Designing a minibinder for DhaL

How can a small protein grip a helical surface that is largely greasy but has charged residues around its rim? It must bury nonpolar side chains without crowding them or stranding a charge. Here a three-helix, 75-residue minibinder faces that problem on DhaL, the ADP-binding subunit of PEP-dependent dihydroxyacetone kinase from Christensenella sp. All structures are computer models, and every outcome is a prediction from scoring their interfaces, not a measurement.

Target sequence: MGSAVPSTMGTLMASGLMSAGKALRGRETLDVRGQADFFQSFYEGVRALGKAEPGDKTFLDGLKPALDVIKEGLCSEQDTIPLAEAAAQAARQGYEGTLGMLAKHGRMAIRGEASRAYLDPGAAVAALLVRAWADQAAGG

Starting binder: EFRILLRILRIFRRLFRRALEEAREEEDPEVLEEVADWYAAFHALTGGPDFDDDEEDDEAVVDAFFSYVEEEKNA

Predicted complex (target, then binder):
């Protein structure tokens, strides 16, 4: 019923998915380039609505390092499986790098300086999504 | 017109299902809780907790997504 009113997380996710749908309009398949465009446009939609940047201790801090790796690998014509694996490792490192960051948004920001003592669970979501993507690319 | 959006939603669902499975093995319980919260939000976007992989549900998933977006505009 109306209790399914969009949550903050659902709203951000919808923005990312809508941005990806617009960016990929007209595509018939999602090859490696198309999947890179999906992740990039999803990132942009979440970033735009959430008004967050890398370093703010959010989901973006997990996803952005993976996007950088993907962009570099596509420019170098790297093979899909090793590229996706490198992206998953970068996303995991991004999540781990949230330790020490001061949270500027969301529920974690309520903790103030205490937020520095925790890893950001939202960045973990990004790391797990990229890991899932890499495992799918490898046939798993 | 909805083909690419449907394909995107199906891919994202598969990634989330795998992420949820992996989150159960994470040491930090807040990770599982957060992934579960995201997954629940994704279910709201796609029309319910138990959408299945059946082709007949694909249009319902897209309809649910656009209905969710309309609710955002009114919120």
């Amino acid at each position: 019923m109306g209790s399914a009113v969009p949550s903050t997380m659902g709203t951000l996710m919808a923005s990312g998915l809508m941005s990806a749908g617009k960016a990929l309009r007209g595509r018939e398949t999602l090859d490696v380039r198309g999947q890179a465009d999906f992740f990039q446009s999803f990132y942009e939609g979440v970033r735009a609505l959430g008004k967050a940047e890398p370093g703010d201790k959010t989901f973006l801090d997990g996803l952005k390092p993976a996007l950088d790796v993907i962009k570099e690998g596509l420019c170098s014509e790297q093979d899909t499986i090793p590229l996706a694996e490198a992206a998953a490792q970068a996303a995991r490192q991004g999540y781990e790098g949230t330790l020490g960051m001061l949270a500027k948004h969301g529920r974690m920001a309520i903790r103030g300086e205490a937020s520095r003592a925790y890893l950001d669970p939202g960045a973990a979501v990004a790391a797990l999504l990229v890991r899932a993507w890499a495992d799918q690319a490898a046939g798993g | 017109e909805f083909r690419i959006l449907l394909r995107i939603l199906r891919i994202f669902r598969r990634l989330f299902r795998r992420a949820l499975e992996e989150a159960r093995e994470e040491e930090d319980p807040e990770v599982l809780e957060e992934v579960a919260d995201w997954y629940a939000a994704f279910h709201a976007l796609t029309g319910g907790p138990d959408f299945d992989d059946d082709e007949e549900d694909d249009e319902a998933v897209v309809d649910a997504f656009f209905s969710y977006v309309e609710e955002e505009k009114n919120a």

Each design mutates the best design so far and is compared with it. Mutated residues belong to the binder, and the partners they touch belong to the target.

1. What does p.Ile8Ala+p.Phe12Glu+p.Val69Ile+p.Glu72Tyr do? In helix 1, Ile8 touches Ala20, Leu24 and Phe38, and Phe12 sits among Met13, Leu17, Phe38, Phe42 and Leu129. In helix 3, Val69 meets Met18, and Glu72 meets Pro6 and Thr11. The design is far inferior by the score, with no reliable bound position. Burying a carboxylate among oily residues is a likely cause.

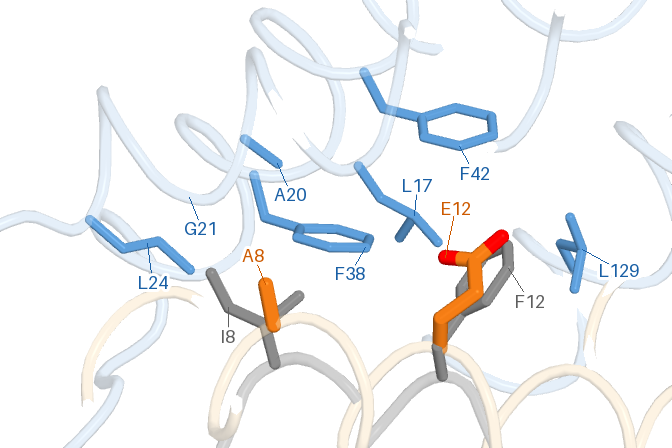
p.Phe12Glu+p.Ile8Ala near target Leu17, Leu24 and Phe38, with old side chains gray, new ones orange and target residues blue. The close-ups each come from a single predicted structure, whose polar contacts are dashed; the text follows the consensus of the predictions, so the two can differ.

2. How does p.Phe12Trp+p.Ala19Arg+p.Phe42His+p.Phe65Trp fare? Besides Phe12, it replaces Ala19, against Leu128; Phe42 of helix 2, against Met13 and Leu17; and Phe65, against Ala14, Leu17 and Met18. By the score it is far inferior, and the model cannot place it confidently. Larger rings and added polarity may fit this nonpolar surface poorly.

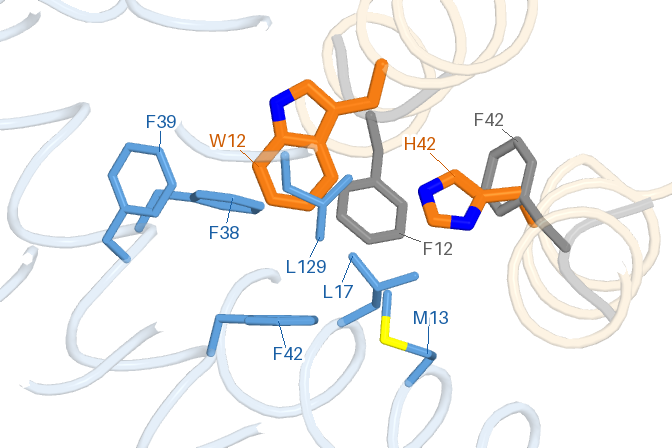
p.Phe12Trp+p.Phe42His near target Met13, Leu17, Phe38 and Phe42.

3. What follows from p.Phe12Ala+p.Trp38Phe? Phe12 fills its hydrophobic pocket, while Trp38 in helix 2 covers Met9, Met13, Phe59 and Val125. The score rates this far inferior. The binder's new Phe38 keeps those partners, but Ala12 only grazes Leu17, so the emptied pocket is the likelier culprit.

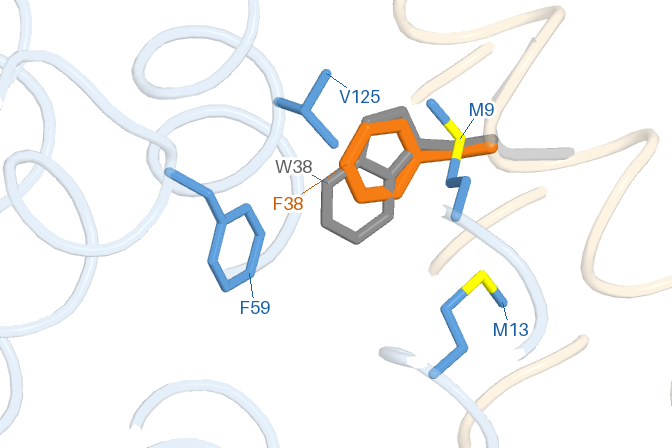
p.Trp38Phe beside target Met9, Met13, Phe59 and Val125.

4. What about p.Arg18Lys+p.Glu26Asp+p.Val31Ala+p.Glu34Asp? Arg18 touches Ala132 and hydrogen-bonds to the Gly140 backbone, Glu26 pairs with Arg92, and Val31 meets Ala124. Glu34 pairs with Arg107 and lies on Pro121, Gly122 and Val125. The result is far inferior by the score, and its placement is uncertain. Every charge is preserved, but the shorter side chains may together lack reach.

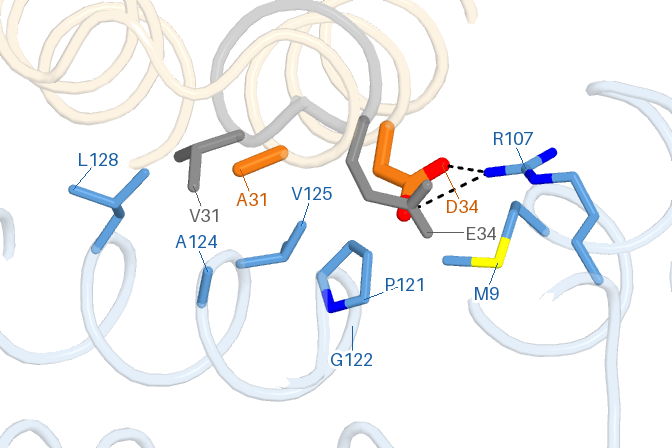
p.Glu34Asp+p.Val31Ala near target Arg107, Pro121, Ala124 and Val125.

5. Where does p.Leu15Phe+p.Phe16Val+p.Trp38Met+p.Glu72Gln lead? Leu15 touches Ala132 and Trp133, Phe16 touches Met13, Val125 and Leu129, and Trp38 and Glu72 sit as before. This design is inferior by the score. Phe15 adds target Phe39, but Val16 and Gln72 make little contact, and Met38 trades Phe59 for Leu129. The lost packing probably outweighs the gains.

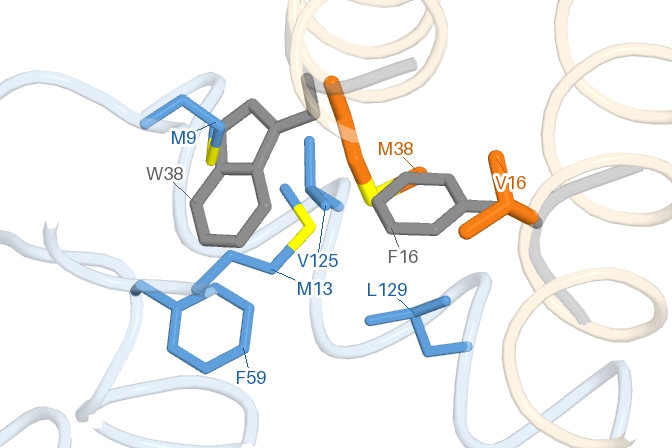
p.Trp38Met+p.Phe16Val near target Met13, Phe59, Val125 and Leu129.

6. What happens with p.Ile11Phe+p.Leu45Val? Ile11 in helix 1 only brushes Leu30, and Leu45 in helix 2 rests on Met13 and Ala14. The pair is superior by the score and is carried forward. Phe11 reaches Leu30, Gln35, Phe38 and Trp133, while Val45 meets Gly10 and Met13. The ring plausibly fills unused space, though neither mutation is tested alone.

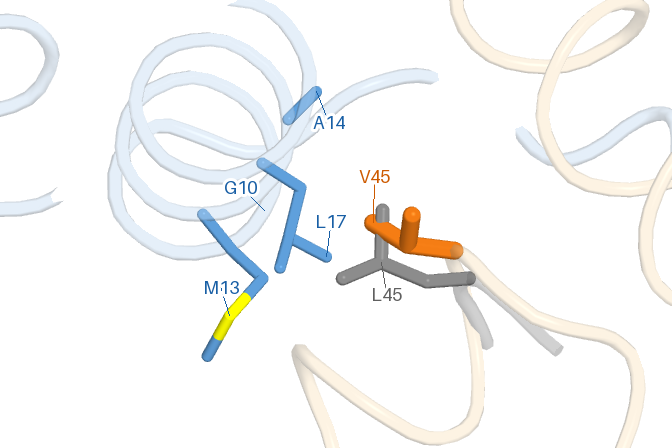
p.Leu45Val beside target Gly10, Met13 and Ala14.

7. How does the score treat p.Glu30Ala+p.Ala44Glu+p.Phe66Leu+p.Glu72Tyr? Glu30 pairs with Arg111, Ala44 has no steady partner, Phe66 touches Met18, and Glu72 touches Pro6 and hydrogen-bonds to Thr11. It finds the design superior, and all four mutations stay. Glu44 hydrogen-bonds to Ser7, including its backbone, Tyr72 meets Thr11 and Leu49, and Ala30 meets Pro121. These gains may offset the lost salt bridge and Leu66's faint contact with Met18.

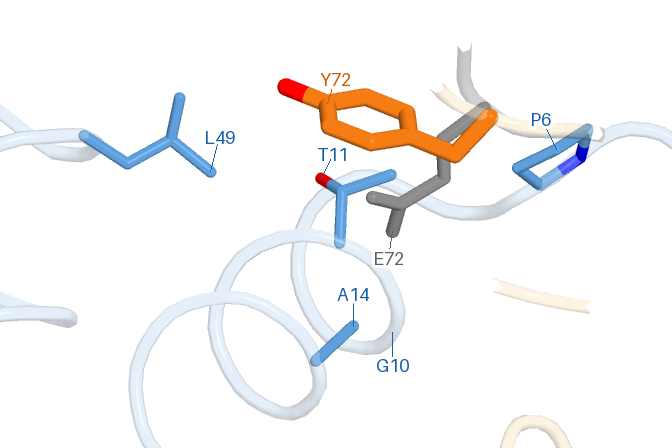
p.Glu72Tyr near target Pro6, Thr11 and Leu49.

8. What comes of p.Glu1His+p.Glu22Arg+p.Lys73Leu+p.Ala75Gln? Glu22 in helix 1 skims Leu128, and the other three have no lasting target contact. Superior by the score, this becomes the best design so far. Arg22 lies on Leu128 and Arg131 and forms a salt bridge with Asp135, while Leu73 covers Thr11, Ala14 and Ser15. Both plausibly help, despite Arg131's like charge. His1 only grazes Arg25, and Gln75 stays free.

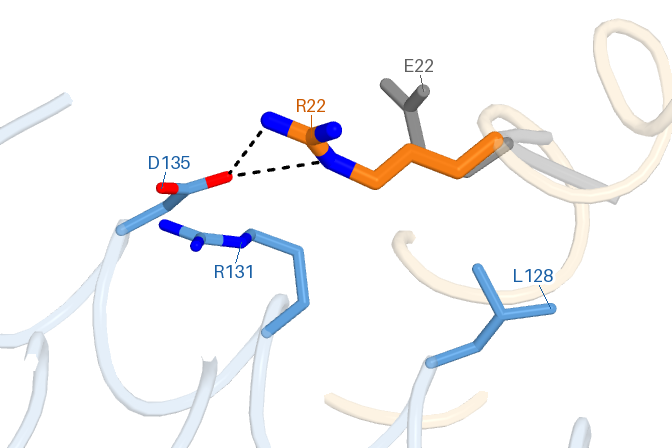
p.Glu22Arg beside target Leu128, Arg131 and Asp135.

9. What does p.Ile8Trp+p.Leu15Val+p.Phe16Gly+p.Trp38Leu bring? Ile8 touches Ala20, Leu24 and Phe38; Leu15 touches Phe39, Ala132 and Trp133; Phe16 touches Met13 and Leu129; and Trp38 now also reaches target Phe42. The outcome is far inferior by the score. Trp8 shifts toward Leu30 and Gln35, Val15 loses its aromatic partners, Gly16 touches nothing steadily, and Leu38 keeps only Met13 and Val125. The interface is probably hollowed out, and glycine may loosen the helix.

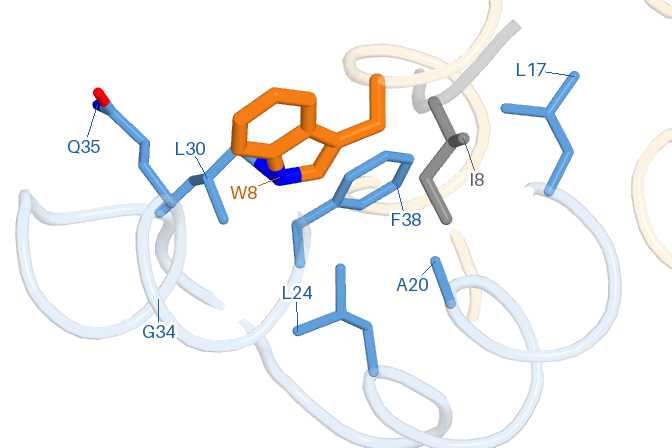
p.Ile8Trp near target Ala20, Leu24, Leu30, Gln35 and Phe38.

10. What is the effect of p.Glu34Ala+p.Trp38His? Glu34 now lies on Pro121, Gly122 and Val125 without its salt bridge, a helical turn from Trp38's broad patch. By the score the design is about level, and it is not adopted. Ala34 retains Pro121, and His38 retains Met9, Phe59 and Val125. A smaller ring may suffice here, or new contacts between binder Tyr68 and target Thr11 may compensate.

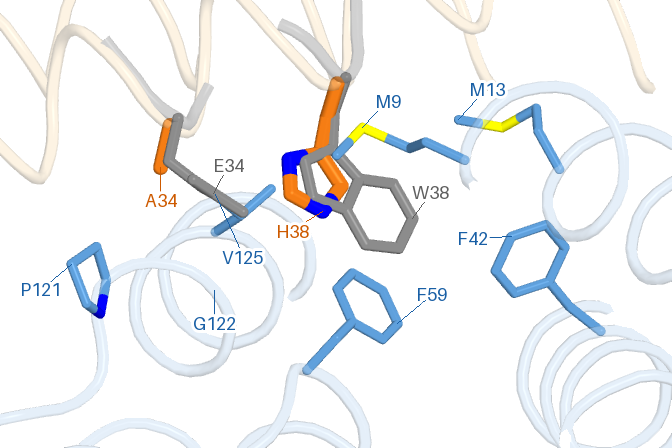
p.Trp38His+p.Glu34Ala near target Met9, Phe59, Pro121 and Val125.

11. How does p.Phe42Leu+p.Val69Ser compare? The binder's Phe42 touches Met13 and Leu17, and Val69 touches Met18. The score is essentially unchanged, so the best design so far stands. Leu42 keeps Met13, and Ser69 brushes Ala14 and Met18, suggesting that the lost packing matters little.

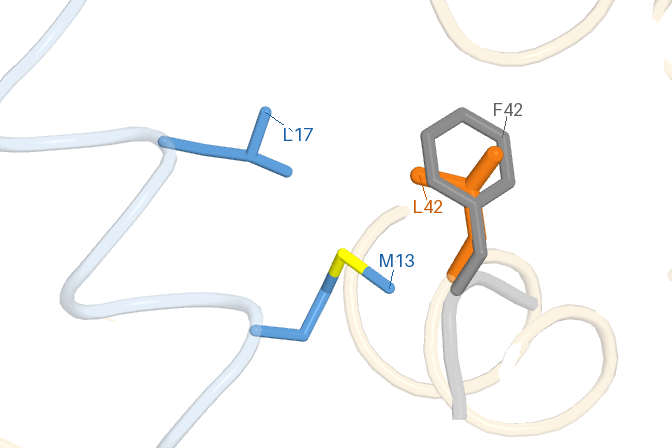
p.Phe42Leu beside target Met13 and Leu17.

12. And p.Phe16His+p.Pro49Val? Phe16 rests on Met13 and Leu129, while Pro49 sits in a loop without a steady partner. The design is comparable by the score and is set aside. His16 holds on to Leu129, and Val49 remains free. Position 16 apparently tolerates this smaller, more polar ring.

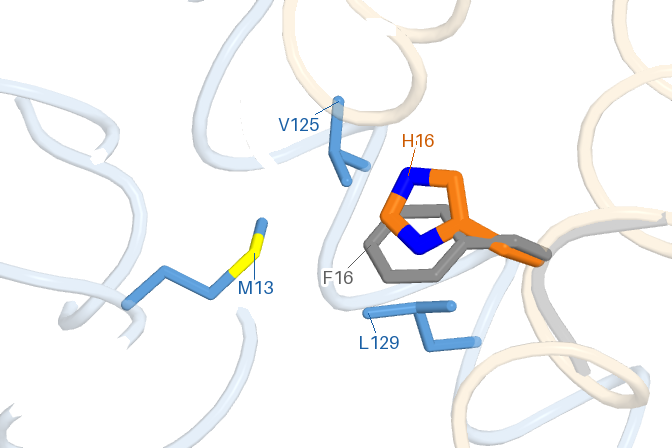
p.Phe16His near target Met13, Val125 and Leu129.

13. What results from p.Ile4Gln+p.Leu5Val+p.Phe11Ser+p.Val69Tyr? Ile4 touches Leu24, Arg27 and Leu30, Leu5 grazes Gly21, Phe11 fills the space by Trp133, and Val69 meets Met18. The score judges it inferior. Gln4 gains a hydrogen bond to the Arg27 backbone, Val5 loses contact, and Tyr69 keeps Met18. Ser11 hardly reaches Leu30, so losing its ring is the likeliest cost.

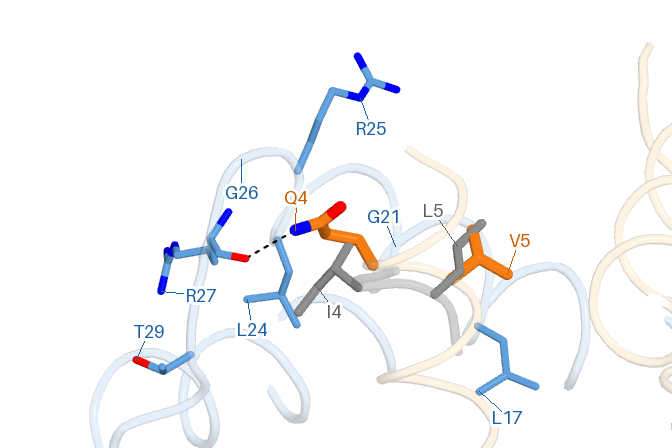
p.Ile4Gln+p.Leu5Val near target Gly21, Leu24, Arg25 and Arg27.

14. Where does p.Arg3Tyr+p.Phe12His+p.Phe42Tyr+p.Leu73Tyr land? Arg3 brushes Glu28, Phe12 occupies its pocket, binder Phe42 touches Met13 and Leu17, and Leu73 covers Thr11, Ala14 and Ser15. It is inferior by the score. Tyr3 has no steady partner, His12 loses Leu129, Tyr42 loses Leu17, and Tyr73 shifts toward Met18, hydrogen-bonding to Ser15. That bond may not repay placing polar rings on nonpolar ground.

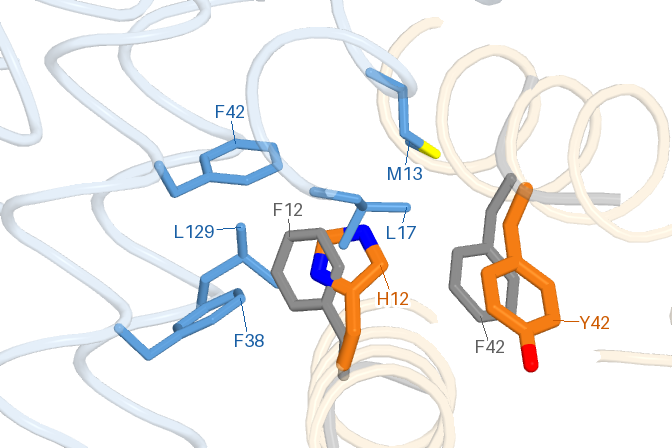
p.Phe12His+p.Phe42Tyr near target Met13, Leu17, Phe38 and Leu129.

15. What does p.Ile4Val+p.Phe12Tyr+p.Arg18Tyr+p.Glu26Asp change? Ile4 and Phe12 sit as before, Arg18 contacts Ala132, Gln136 and the Gly140 backbone, and Glu26 pairs with Arg92. By the score, the design is inferior. Val4 keeps only Leu24, Tyr12 loses Leu129, Tyr18 hydrogen-bonds to Asp135 instead of Gly140, and Asp26 loses its salt bridge. Shortened reach and a hydroxyl in the pocket may share the blame.

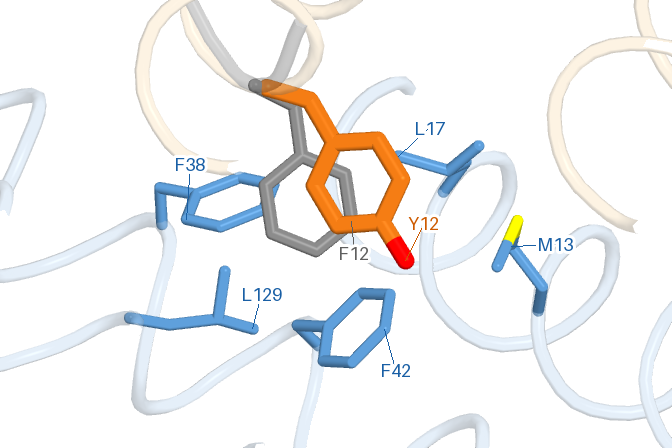
p.Phe12Tyr among target Met13, Leu17, Phe38, Phe42 and Leu129.

16. How does p.Phe11Gln+p.Phe16Tyr+p.Ala41Glu+p.Glu44Tyr turn out? Phe11 sits by Trp133, Phe16 touches Met13 and Leu129, Ala41 touches Met9 and Met13, and Glu44 hydrogen-bonds to Ser7. This combination is inferior by the score. Gln11 bonds to Gln136 but loses its aromatic neighbors, and Tyr16 trades Met13 for Val125. Glu41 takes over a bond to Ser7 as Tyr44 lets go. The new hydrogen bonds probably cannot replace the lost packing.

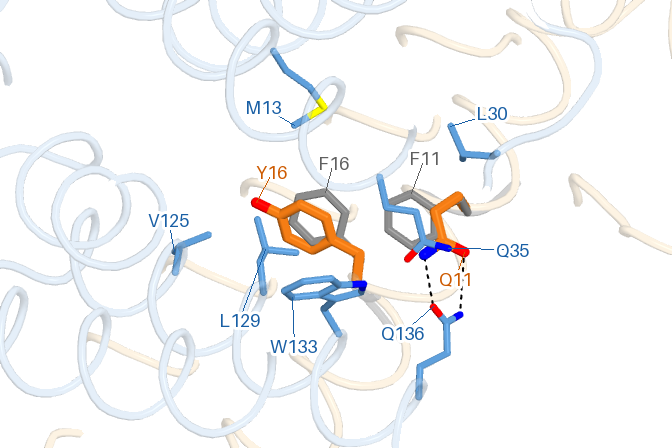
p.Phe11Gln+p.Phe16Tyr near target Leu30, Leu129, Trp133 and Gln136.

The best overall is design 8, which also carries the mutations of designs 6 and 7. It is far superior to the start by the score, and its interface is confidently predicted.

Final binder: HFRILLRILRFFRRLFRRALERAREEEDPAVLEEVADWYAAFHEVTGGPDFDDDEEDDEAVVDAFLSYVEEYLNQ

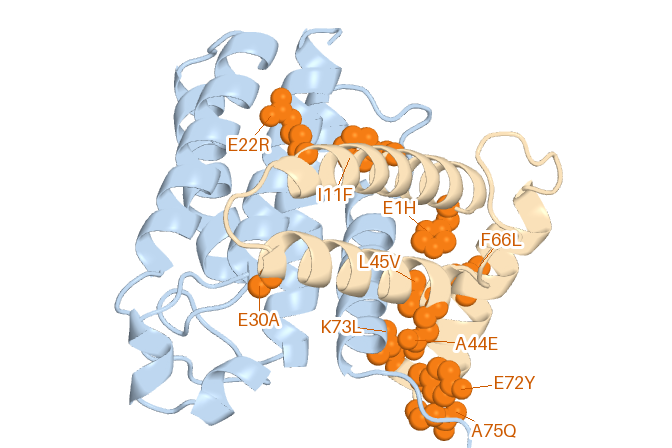
The final complex, with the target pale blue, the binder pale orange and side chains that differ from the start as orange spheres.

What does this target want? The predictions favor a nonpolar center, with binder Phe12 in the pocket by target Leu17 and Phe38, binder Phe11 against target Trp133, and the binder's Ile4, Ile8 and Leu15 packed alongside. Binder positions 16 and 38 appear to suit a ring, histidine included, while 42 tolerates leucine and 69 serine. Toward the edges, the favored binder has Leu73 over target Ala14 and long polar side chains, with its Arg22 reaching Asp135, its Glu26 reaching Arg92 and its Glu44 reaching Ser7. Because mutations come in groups, these individual roles remain inferences. The predictions argue against replacing binder Phe12, putting a polar residue at binder position 11, or shrinking several packing residues or rim side chains at once.